# Tuning an antibody against TusB

The target is TusB, a sulfurtransferase complex subunit from Thalassolituus. The site combines a helix near its C-terminus with neighboring strands and loops. Every structure and effect described here is a model's prediction, unverified by experiment.

Target sequence: MILHQILSGKTQTLTDLSTVINPHDGLMLIGDGCYQISNRKLTAMTSNIFARTQDVDCRGLANLAQEIDLKLINDAEWVGLTLRFNKVVSWK

Starting antibody Fv: VH: QVQLVQSGAEVKKPGSSVKVSCKASGYTFTDYSMSWVRQAPGQGLEYLGYIIPRNGFTNYNEKFKGRVTITADKSTSTAYMELSSLRSEDTAVYYCARIDNPSPVTLDIDVWGQGTMVTVSS VL: DVVMTQSPLSLPVTLGQPASISCRSSQSFSSPSRIGGINWFQQRPGQSPRRLIYKASNRASGVPDRFSGSGSGTDFTLKISRVEAEDVGVYYCMQSYYDPPTFGQGTKLEIK

This is the structural model for those sequences.
């Protein structure tokens, strides 16, 4: 199981990810990666979707985040999350 | 046959500490997280925290933060819970409980140890 | 913390009759990921808990088909279609999605 950390809001980032992600992998939205909340491909790739609460809030995305099956996590939870996966990969 | 076998009952004085062990067998110890839950006599269940044995990461219920320490020894497949500054209200059965691994989103418990009675009395 | 409230707390049942236990949460569990954190445990007298239901409705291995779970949002139900003598014990609901995981107060099932 791989945790894919998404730091980019570009549509191409999720398109590229979709070619390598497995359904049991995790997606963690960080910084501008939180703009991917509006990308329809997000929930089609895995059910294990997370976003950093502070990054969602400061971008005004809280209402959109509640409309999809996504878990908002704080920094302590994020540390624990990275340690539950075998590998962490970042997409910038 | 997954098994969690805990250390024996303990009687402690207020202000002391207790350390309970939980030996795991029948699965790969480092593939699953281990939690601890307590049950006061005649009462319900209360979550204390968990450990990821592979790397030693812990997360504690805020109610017990500062008094509880959870550790794991990968070489013996054994988890430990230590509770310090014991009070009479800490009298309970303490369970280790394996967290089911198929979802990283939840902390579901699938297997329980037999429990360890800890009695705090002067 | 998310509060899980069970009712009834005491449930006397005649052998062979159905039983129903309610669990209400202070937070909504309206998505698949959130419902995935809803569990039911059975604790027989003098024993440790054992898992009955996970993800609100899935029976754990070795659990008889007379046990079923259902619900979403704030309301979850454990049902026993025909109570047997071996079903005596305390039943707990649990949520494991929100930190920390929390349990209901328990429902004591007894044969009257």

Antibody residues are marked HC (heavy chain) or LC (light chain), and unmarked residues belong to TusB. Numbering runs sequentially along each chain, not by an antibody scheme.

## Step 1. HC I52M

Problem: Should HC I52M be considered a downgrade from the starting design?

Solution: No, it is a predicted upgrade. In CDR-H2, isoleucine rests against Leu83 on the target helix. The longer, flexible methionine also reaches Arg84, as does the ring of HC Pro104. This extra packing may explain the gain. The variant becomes the working design, on which further substitutions are made.

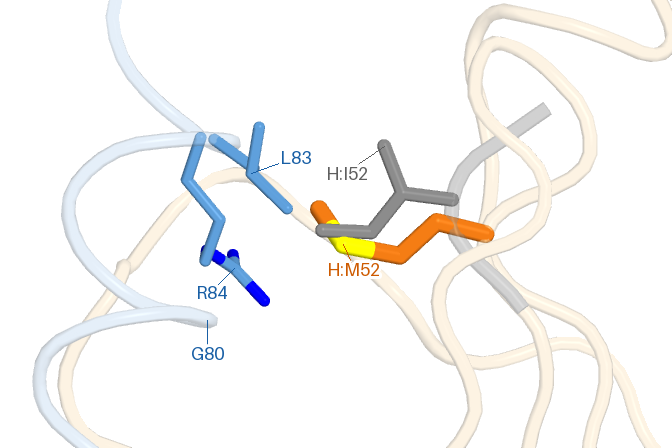
HC I52M near Gly80, Leu83 and Arg84, with the old side chain gray, the new one orange and target residues blue. Here and below, any dashes link polar atoms that lie close in one sampled model; only those that persist from model to model count as bonds in the text.

## Step 2. HC L107E

Problem: What is the binding outcome of HC L107E?

Solution: A large predicted reduction. This CDR-H3 leucine only grazes Arg84. Glutamate might seem a natural partner for arginine, yet the variant cannot be placed reliably on TusB, so the cause is unclear. Leucine stays.

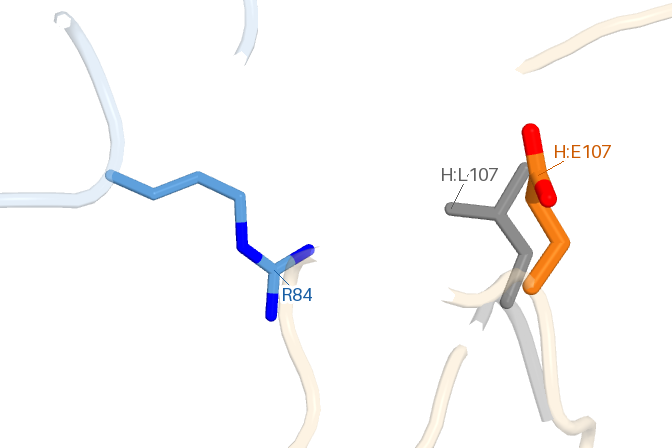
HC L107E beside Arg84, with the variant laid onto the earlier design's pose.

## Step 3. HC F57D + HC N101R + LC P32Q

Problem: Would HC F57D + HC N101R + LC P32Q help or hurt the interaction?

Solution: Hurt badly, by prediction, leaving no dependable pose. HC Phe57 in CDR-H2 covers Val79, Gly80 and Leu83, whereas HC Asn101 merely brushes Arg84 and LC Pro32 skims Asp69. Putting aspartate on that nonpolar patch is a plausible cause, though it is not isolated here. All three substitutions are dropped.

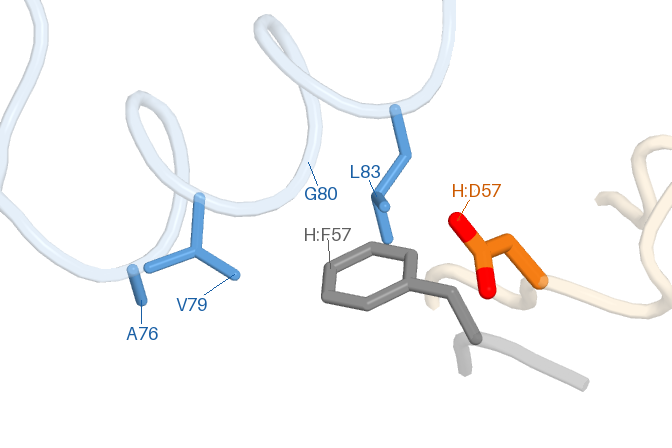
HC F57D near Ala76, Val79, Gly80 and Leu83.

## Step 4. HC M52I + HC N55Y + LC D99E

Problem: Is HC M52I + HC N55Y + LC D99E a downgrade from the working design?

Solution: No, it is a large computed upgrade, and all three carry forward. HC Ile52 gives up methionine's contact with Arg84 but keeps Leu83, which HC Tyr55 now meets with a larger, aromatic side chain. In CDR-L3, LC Glu99 is one carbon longer than aspartate and forms a salt bridge with Arg84, despite lying against the like-charged Glu77.

The pose shifts too. Arg84 gains a hydrogen bond from HC Tyr50 and loses one to the HC Ser103 backbone. HC Pro104 trades Asn48 and Phe50 for Met1, while HC Val105 picks up Asn48. This step alone cannot divide the credit.

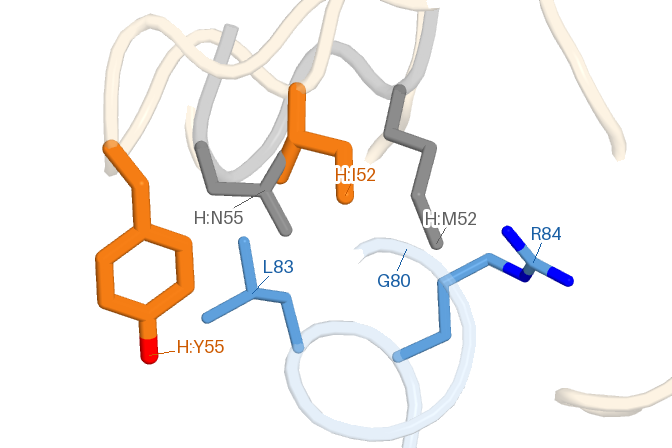
HC M52I + HC N55Y near Gly80, Leu83 and Arg84.

## Step 5. HC L107H

Problem: What does HC L107H do to binding?

Solution: It reduces predicted binding, so leucine remains. In the shifted pose, leucine lies against Arg84. Histidine keeps that contact and adds a hydrogen bond, as do the backbones of HC Ser103 and HC Thr106, but HC Tyr50 loses its own bond to Arg84. More hydrogen bonds need not be better. Together with step 2, this suggests that a nonpolar side chain suits the position.

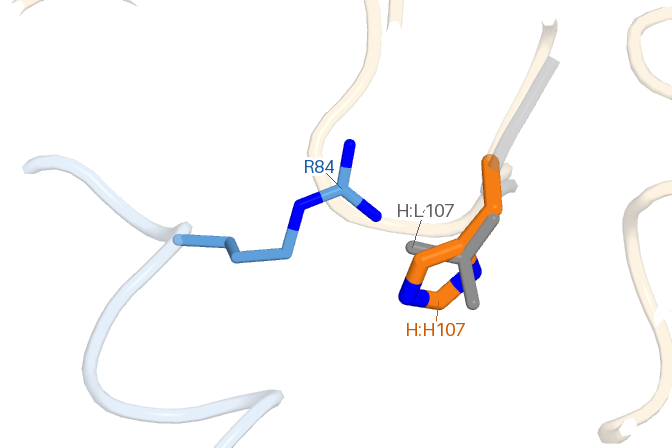
HC L107H beside Arg84.

## Step 6. HC Y50L + HC Y55F + LC Y97F

Problem: Would HC Y50L + HC Y55F + LC Y97F help or hurt?

Solution: Hurt severely in the model, which finds no trustworthy pose. Leucine cannot reproduce the hydrogen bond from HC Tyr50 to Arg84. The phenylalanines could in principle preserve the contacts of HC Tyr55 with Leu83 and LC Tyr97 with Lys71. Suspicion therefore falls on HC Y50L, without proof, and all three tyrosines stay.

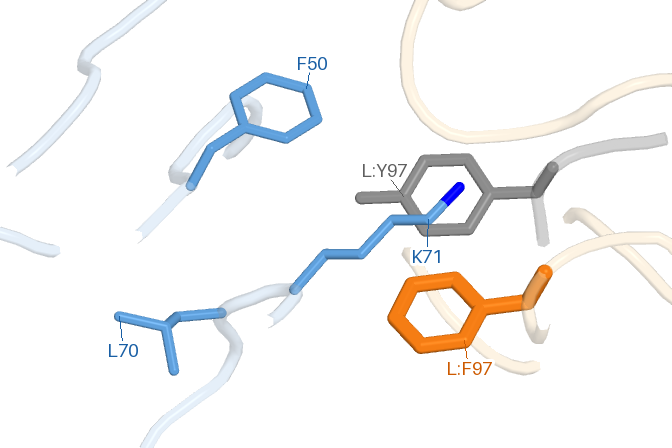
LC Y97F near Phe50, Leu70 and Lys71.

## Step 7. HC Y55W + HC P102Y + HC P104I

Problem: Should we count HC Y55W + HC P102Y + HC P104I as a downgrade?

Solution: Yes, a large predicted one, and it is set aside. HC Trp55 still meets Leu83 and adds a hydrogen bond to its backbone. HC Tyr102 loses proline's faint touch on Met1. HC Ile104 exchanges Met1 for Asn48 and Phe50 and loses the backbone hydrogen bond to Arg84.

New contacts form with Lys71 and Asp69, but HC Tyr50 releases Arg84, and HC Val105 leaves Asn48 and Phe85. Removing two rigid prolines may reshape CDR-H3.

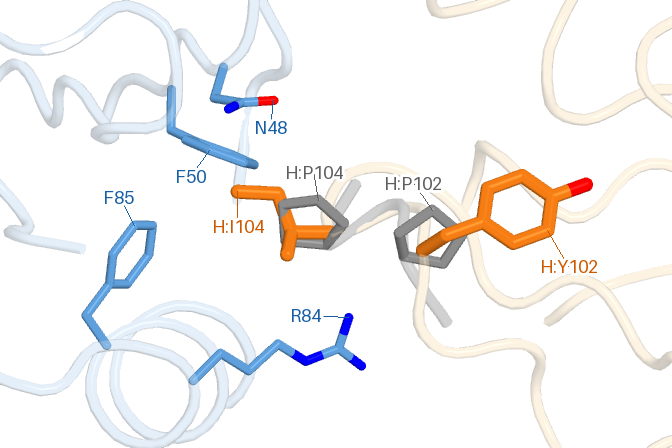
HC P104I + HC P102Y near Asn48, Phe50, Arg84 and Phe85, with the old binder laid onto the new pose.

## Step 8. LC S30K + LC R34K

Problem: What is the binding outcome of LC S30K + LC R34K?

Solution: A predicted improvement, and both CDR-L1 substitutions join the working design. LC position 30 makes no lasting target contact as serine or lysine. LC Lys34 keeps arginine's salt bridge to Asp69 but loses its packing there. These contacts do not explain the gain.

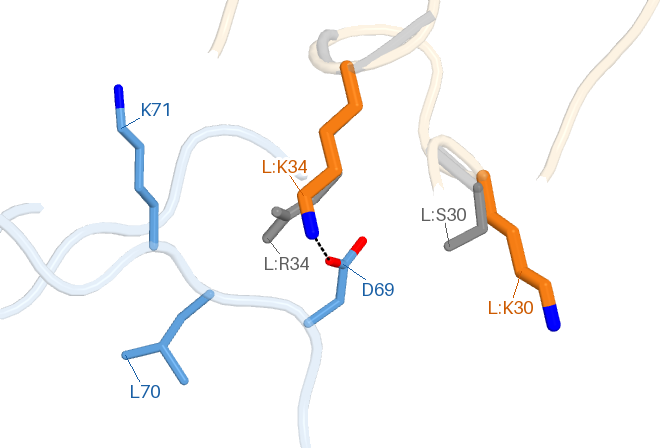
LC R34K + LC S30K with Asp69, Leu70 and Lys71.

## Step 9. HC I52T + HC S103W + HC V105S

Problem: Does HC I52T + HC S103W + HC V105S help or hurt the interaction?

Solution: It is expected to hurt greatly and is not kept. HC Thr52 still meets Leu83, and HC Trp103 only brushes His24 and Asn48, where serine brushed Met1. HC Val105 nestles among Asn48, Phe50 and Phe85, but the smaller, polar serine retains only Phe50. LC Tyr98 also leaves Lys71. Lost nonpolar packing is a reasonable explanation, though no single substitution can be blamed.

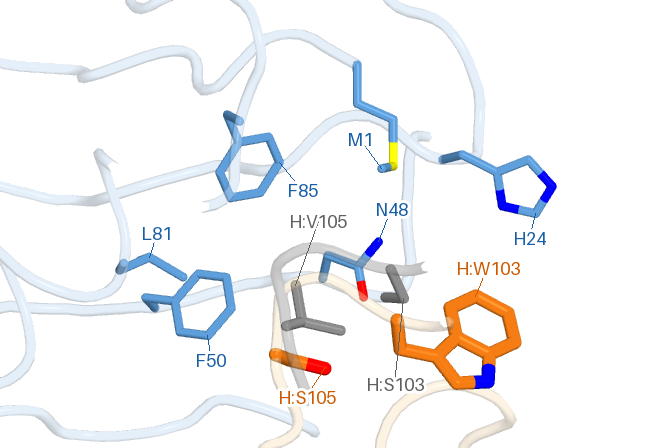
HC V105S + HC S103W with Met1, His24, Asn48, Phe50 and Phe85.

## Step 10. LC K34R

Problem: Is LC K34R a downgrade from the working design?

Solution: No, it is modelled as essentially a lateral move, and lysine stays. Arginine keeps the Asp69 salt bridge and adds packing and a hydrogen bond to that residue's backbone, without evident benefit. Either positive side chain seems adequate, which hints that the gain in step 8 owes more to LC S30K.

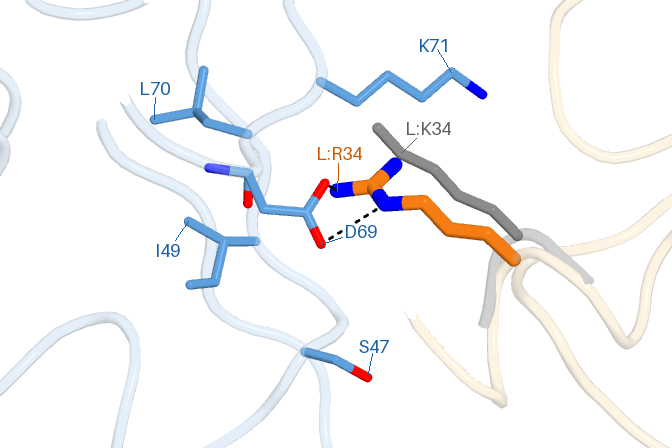
LC K34R near Ser47, Asp69 and Lys71.

## Step 11. HC I52Y + LC S33Q

Problem: How does binding respond to HC I52Y + LC S33Q?

Solution: With a computed reduction, so neither is adopted. HC Tyr52 contacts Leu83, as isoleucine does. LC Ser33 hydrogen-bonds to Ser47 and Asn48, whereas glutamine bonds to Ser47 and only leans on Asn48. Either the lost bond or tyrosine's bulk could be responsible.

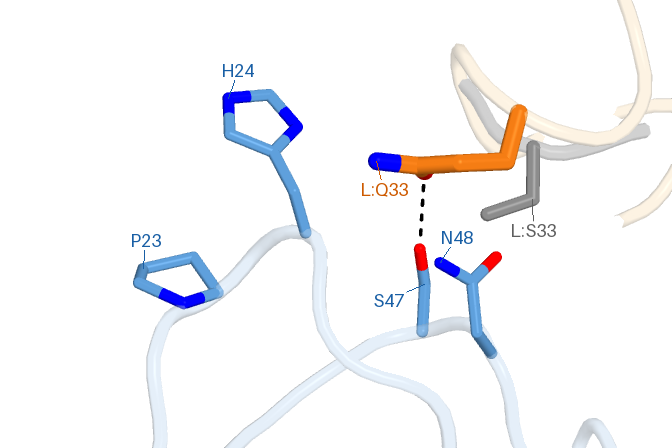
LC S33Q near Pro23, His24, Ser47 and Asn48.

## Step 12. HC F57K

Problem: Would HC F57K help or hurt?

Solution: Hurt, by a wide predicted margin, with no reliable pose. Phenylalanine stays. Both charges have now fared poorly here, lysine on its own, suggesting that Val79, Gly80 and Leu83 need a nonpolar cover. Glycine has no side chain, so a flat ring can sit close to the helix.

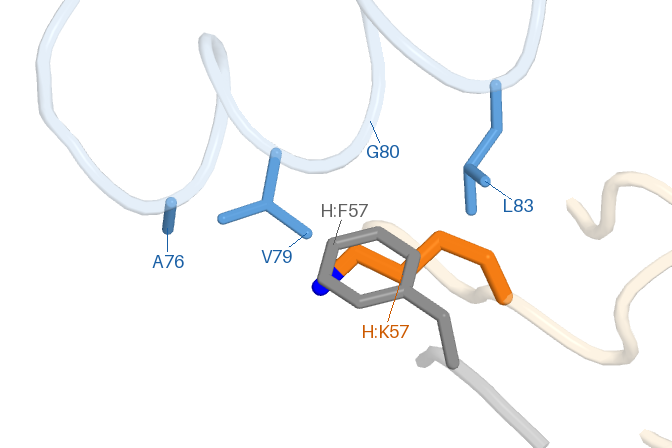
HC F57K near Ala76, Val79, Gly80 and Leu83.

## Step 13. LC E99D

Problem: Should LC E99D be considered a downgrade?

Solution: Yes, a large one in the prediction, so glutamate is retained. Aspartate remains beside the negative Glu77 but loses the salt bridge to Arg84, and the HC Tyr50 bond to Arg84 disappears too. Since the charge is unchanged, reach appears decisive. This supports a substantial role for LC D99E in step 4.

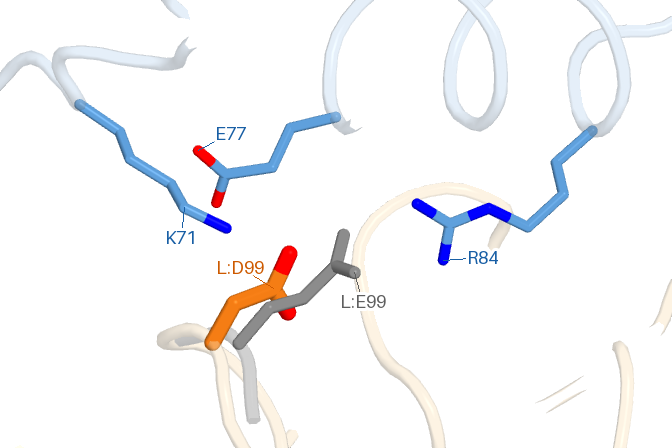
LC E99D near Lys71, Glu77 and Arg84.

## Step 14. HC I52Q + HC F57L + HC V105L

Problem: What is the binding outcome of HC I52Q + HC F57L + HC V105L?

Solution: A steep predicted reduction, and none is kept. The first two substitutions alter the cover over Leu83, adding polarity and removing a ring. The third enlarges the side chain facing Asn48, Phe50 and Phe85. Shape may matter alongside hydrophobicity, but the variant has no credible pose to inspect.

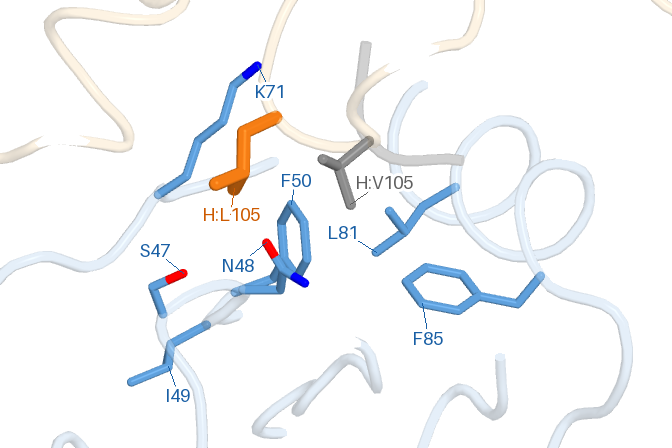
HC V105L near Asn48, Phe50, Leu81 and Phe85.

## Step 15. LC Y97G

Problem: Would LC Y97G help or hurt the interaction?

Solution: Hurt heavily, the model predicts, so tyrosine stays. Glycine preserves this CDR-L3 position's backbone hydrogen bond to Lys71 but has no side chain to lay against it. A new backbone bond from LC Ser31 to Asp69 does not compensate. The missing ring probably matters, and glycine may also loosen the loop.

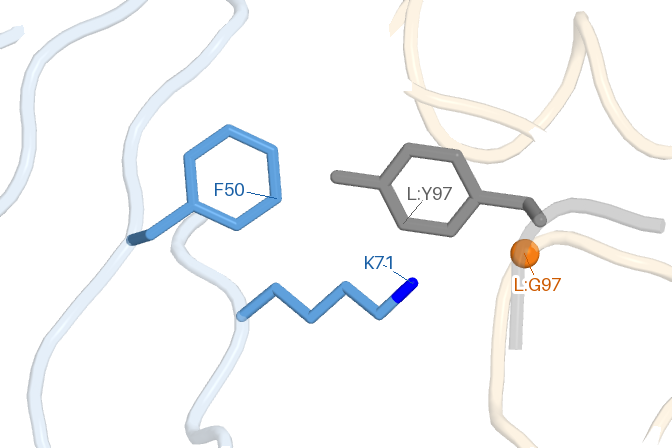
LC Y97G near Phe50 and Lys71.

## What TusB wants from a binder

The best design comes from step 8. It carries HC N55Y + LC S30K + LC R34K + LC D99E and is predicted to be far better than the start, with a confidently modelled interface.

Final sequence: VH: QVQLVQSGAEVKKPGSSVKVSCKASGYTFTDYSMSWVRQAPGQGLEYLGYIIPRYGFTNYNEKFKGRVTITADKSTSTAYMELSSLRSEDTAVYYCARIDNPSPVTLDIDVWGQGTMVTVSS VL: DVVMTQSPLSLPVTLGQPASISCRSSQSFKSPSKIGGINWFQQRPGQSPRRLIYKASNRASGVPDRFSGSGSGTDFTLKISRVEAEDVGVYYCMQSYYEPPTFGQGTKLEIK

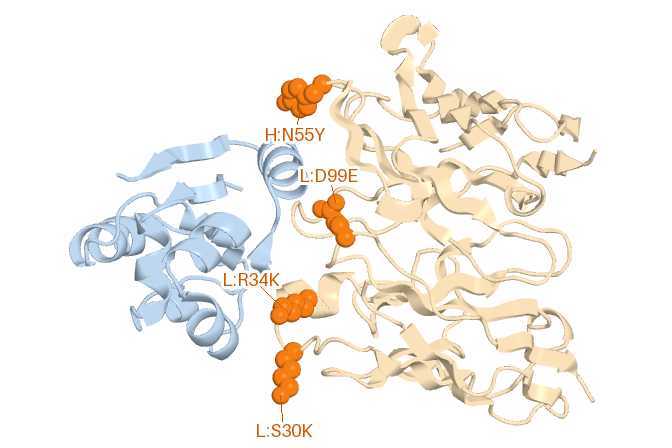
The final complex, with TusB pale blue, the antibody pale orange and side chains that differ from the start as orange spheres.

The predictions favor surrounding Arg84 with an acid long enough to reach it (LC Glu99), hydrogen bonds from HC Tyr50 and the HC Pro104 backbone, and nonpolar HC Leu107. They also favor covering the helix around Leu83 with aromatic HC Phe57, accompanied by HC Tyr55 and isoleucine or methionine at HC position 52.

Beside the helix, the preferred design sets compact HC Val105 against Phe50 and Phe85, the LC Tyr97 ring against Lys71, small polar LC Ser33 by Ser47 and Asn48, and a positive charge at LC position 34 opposite Asp69.

The predictions disfavor charge at HC position 57, polar replacements for HC Leu107, shortening LC Glu99 and stripping away the LC Tyr97 side chain. Less certainly, they caution against replacing the CDR-H3 prolines.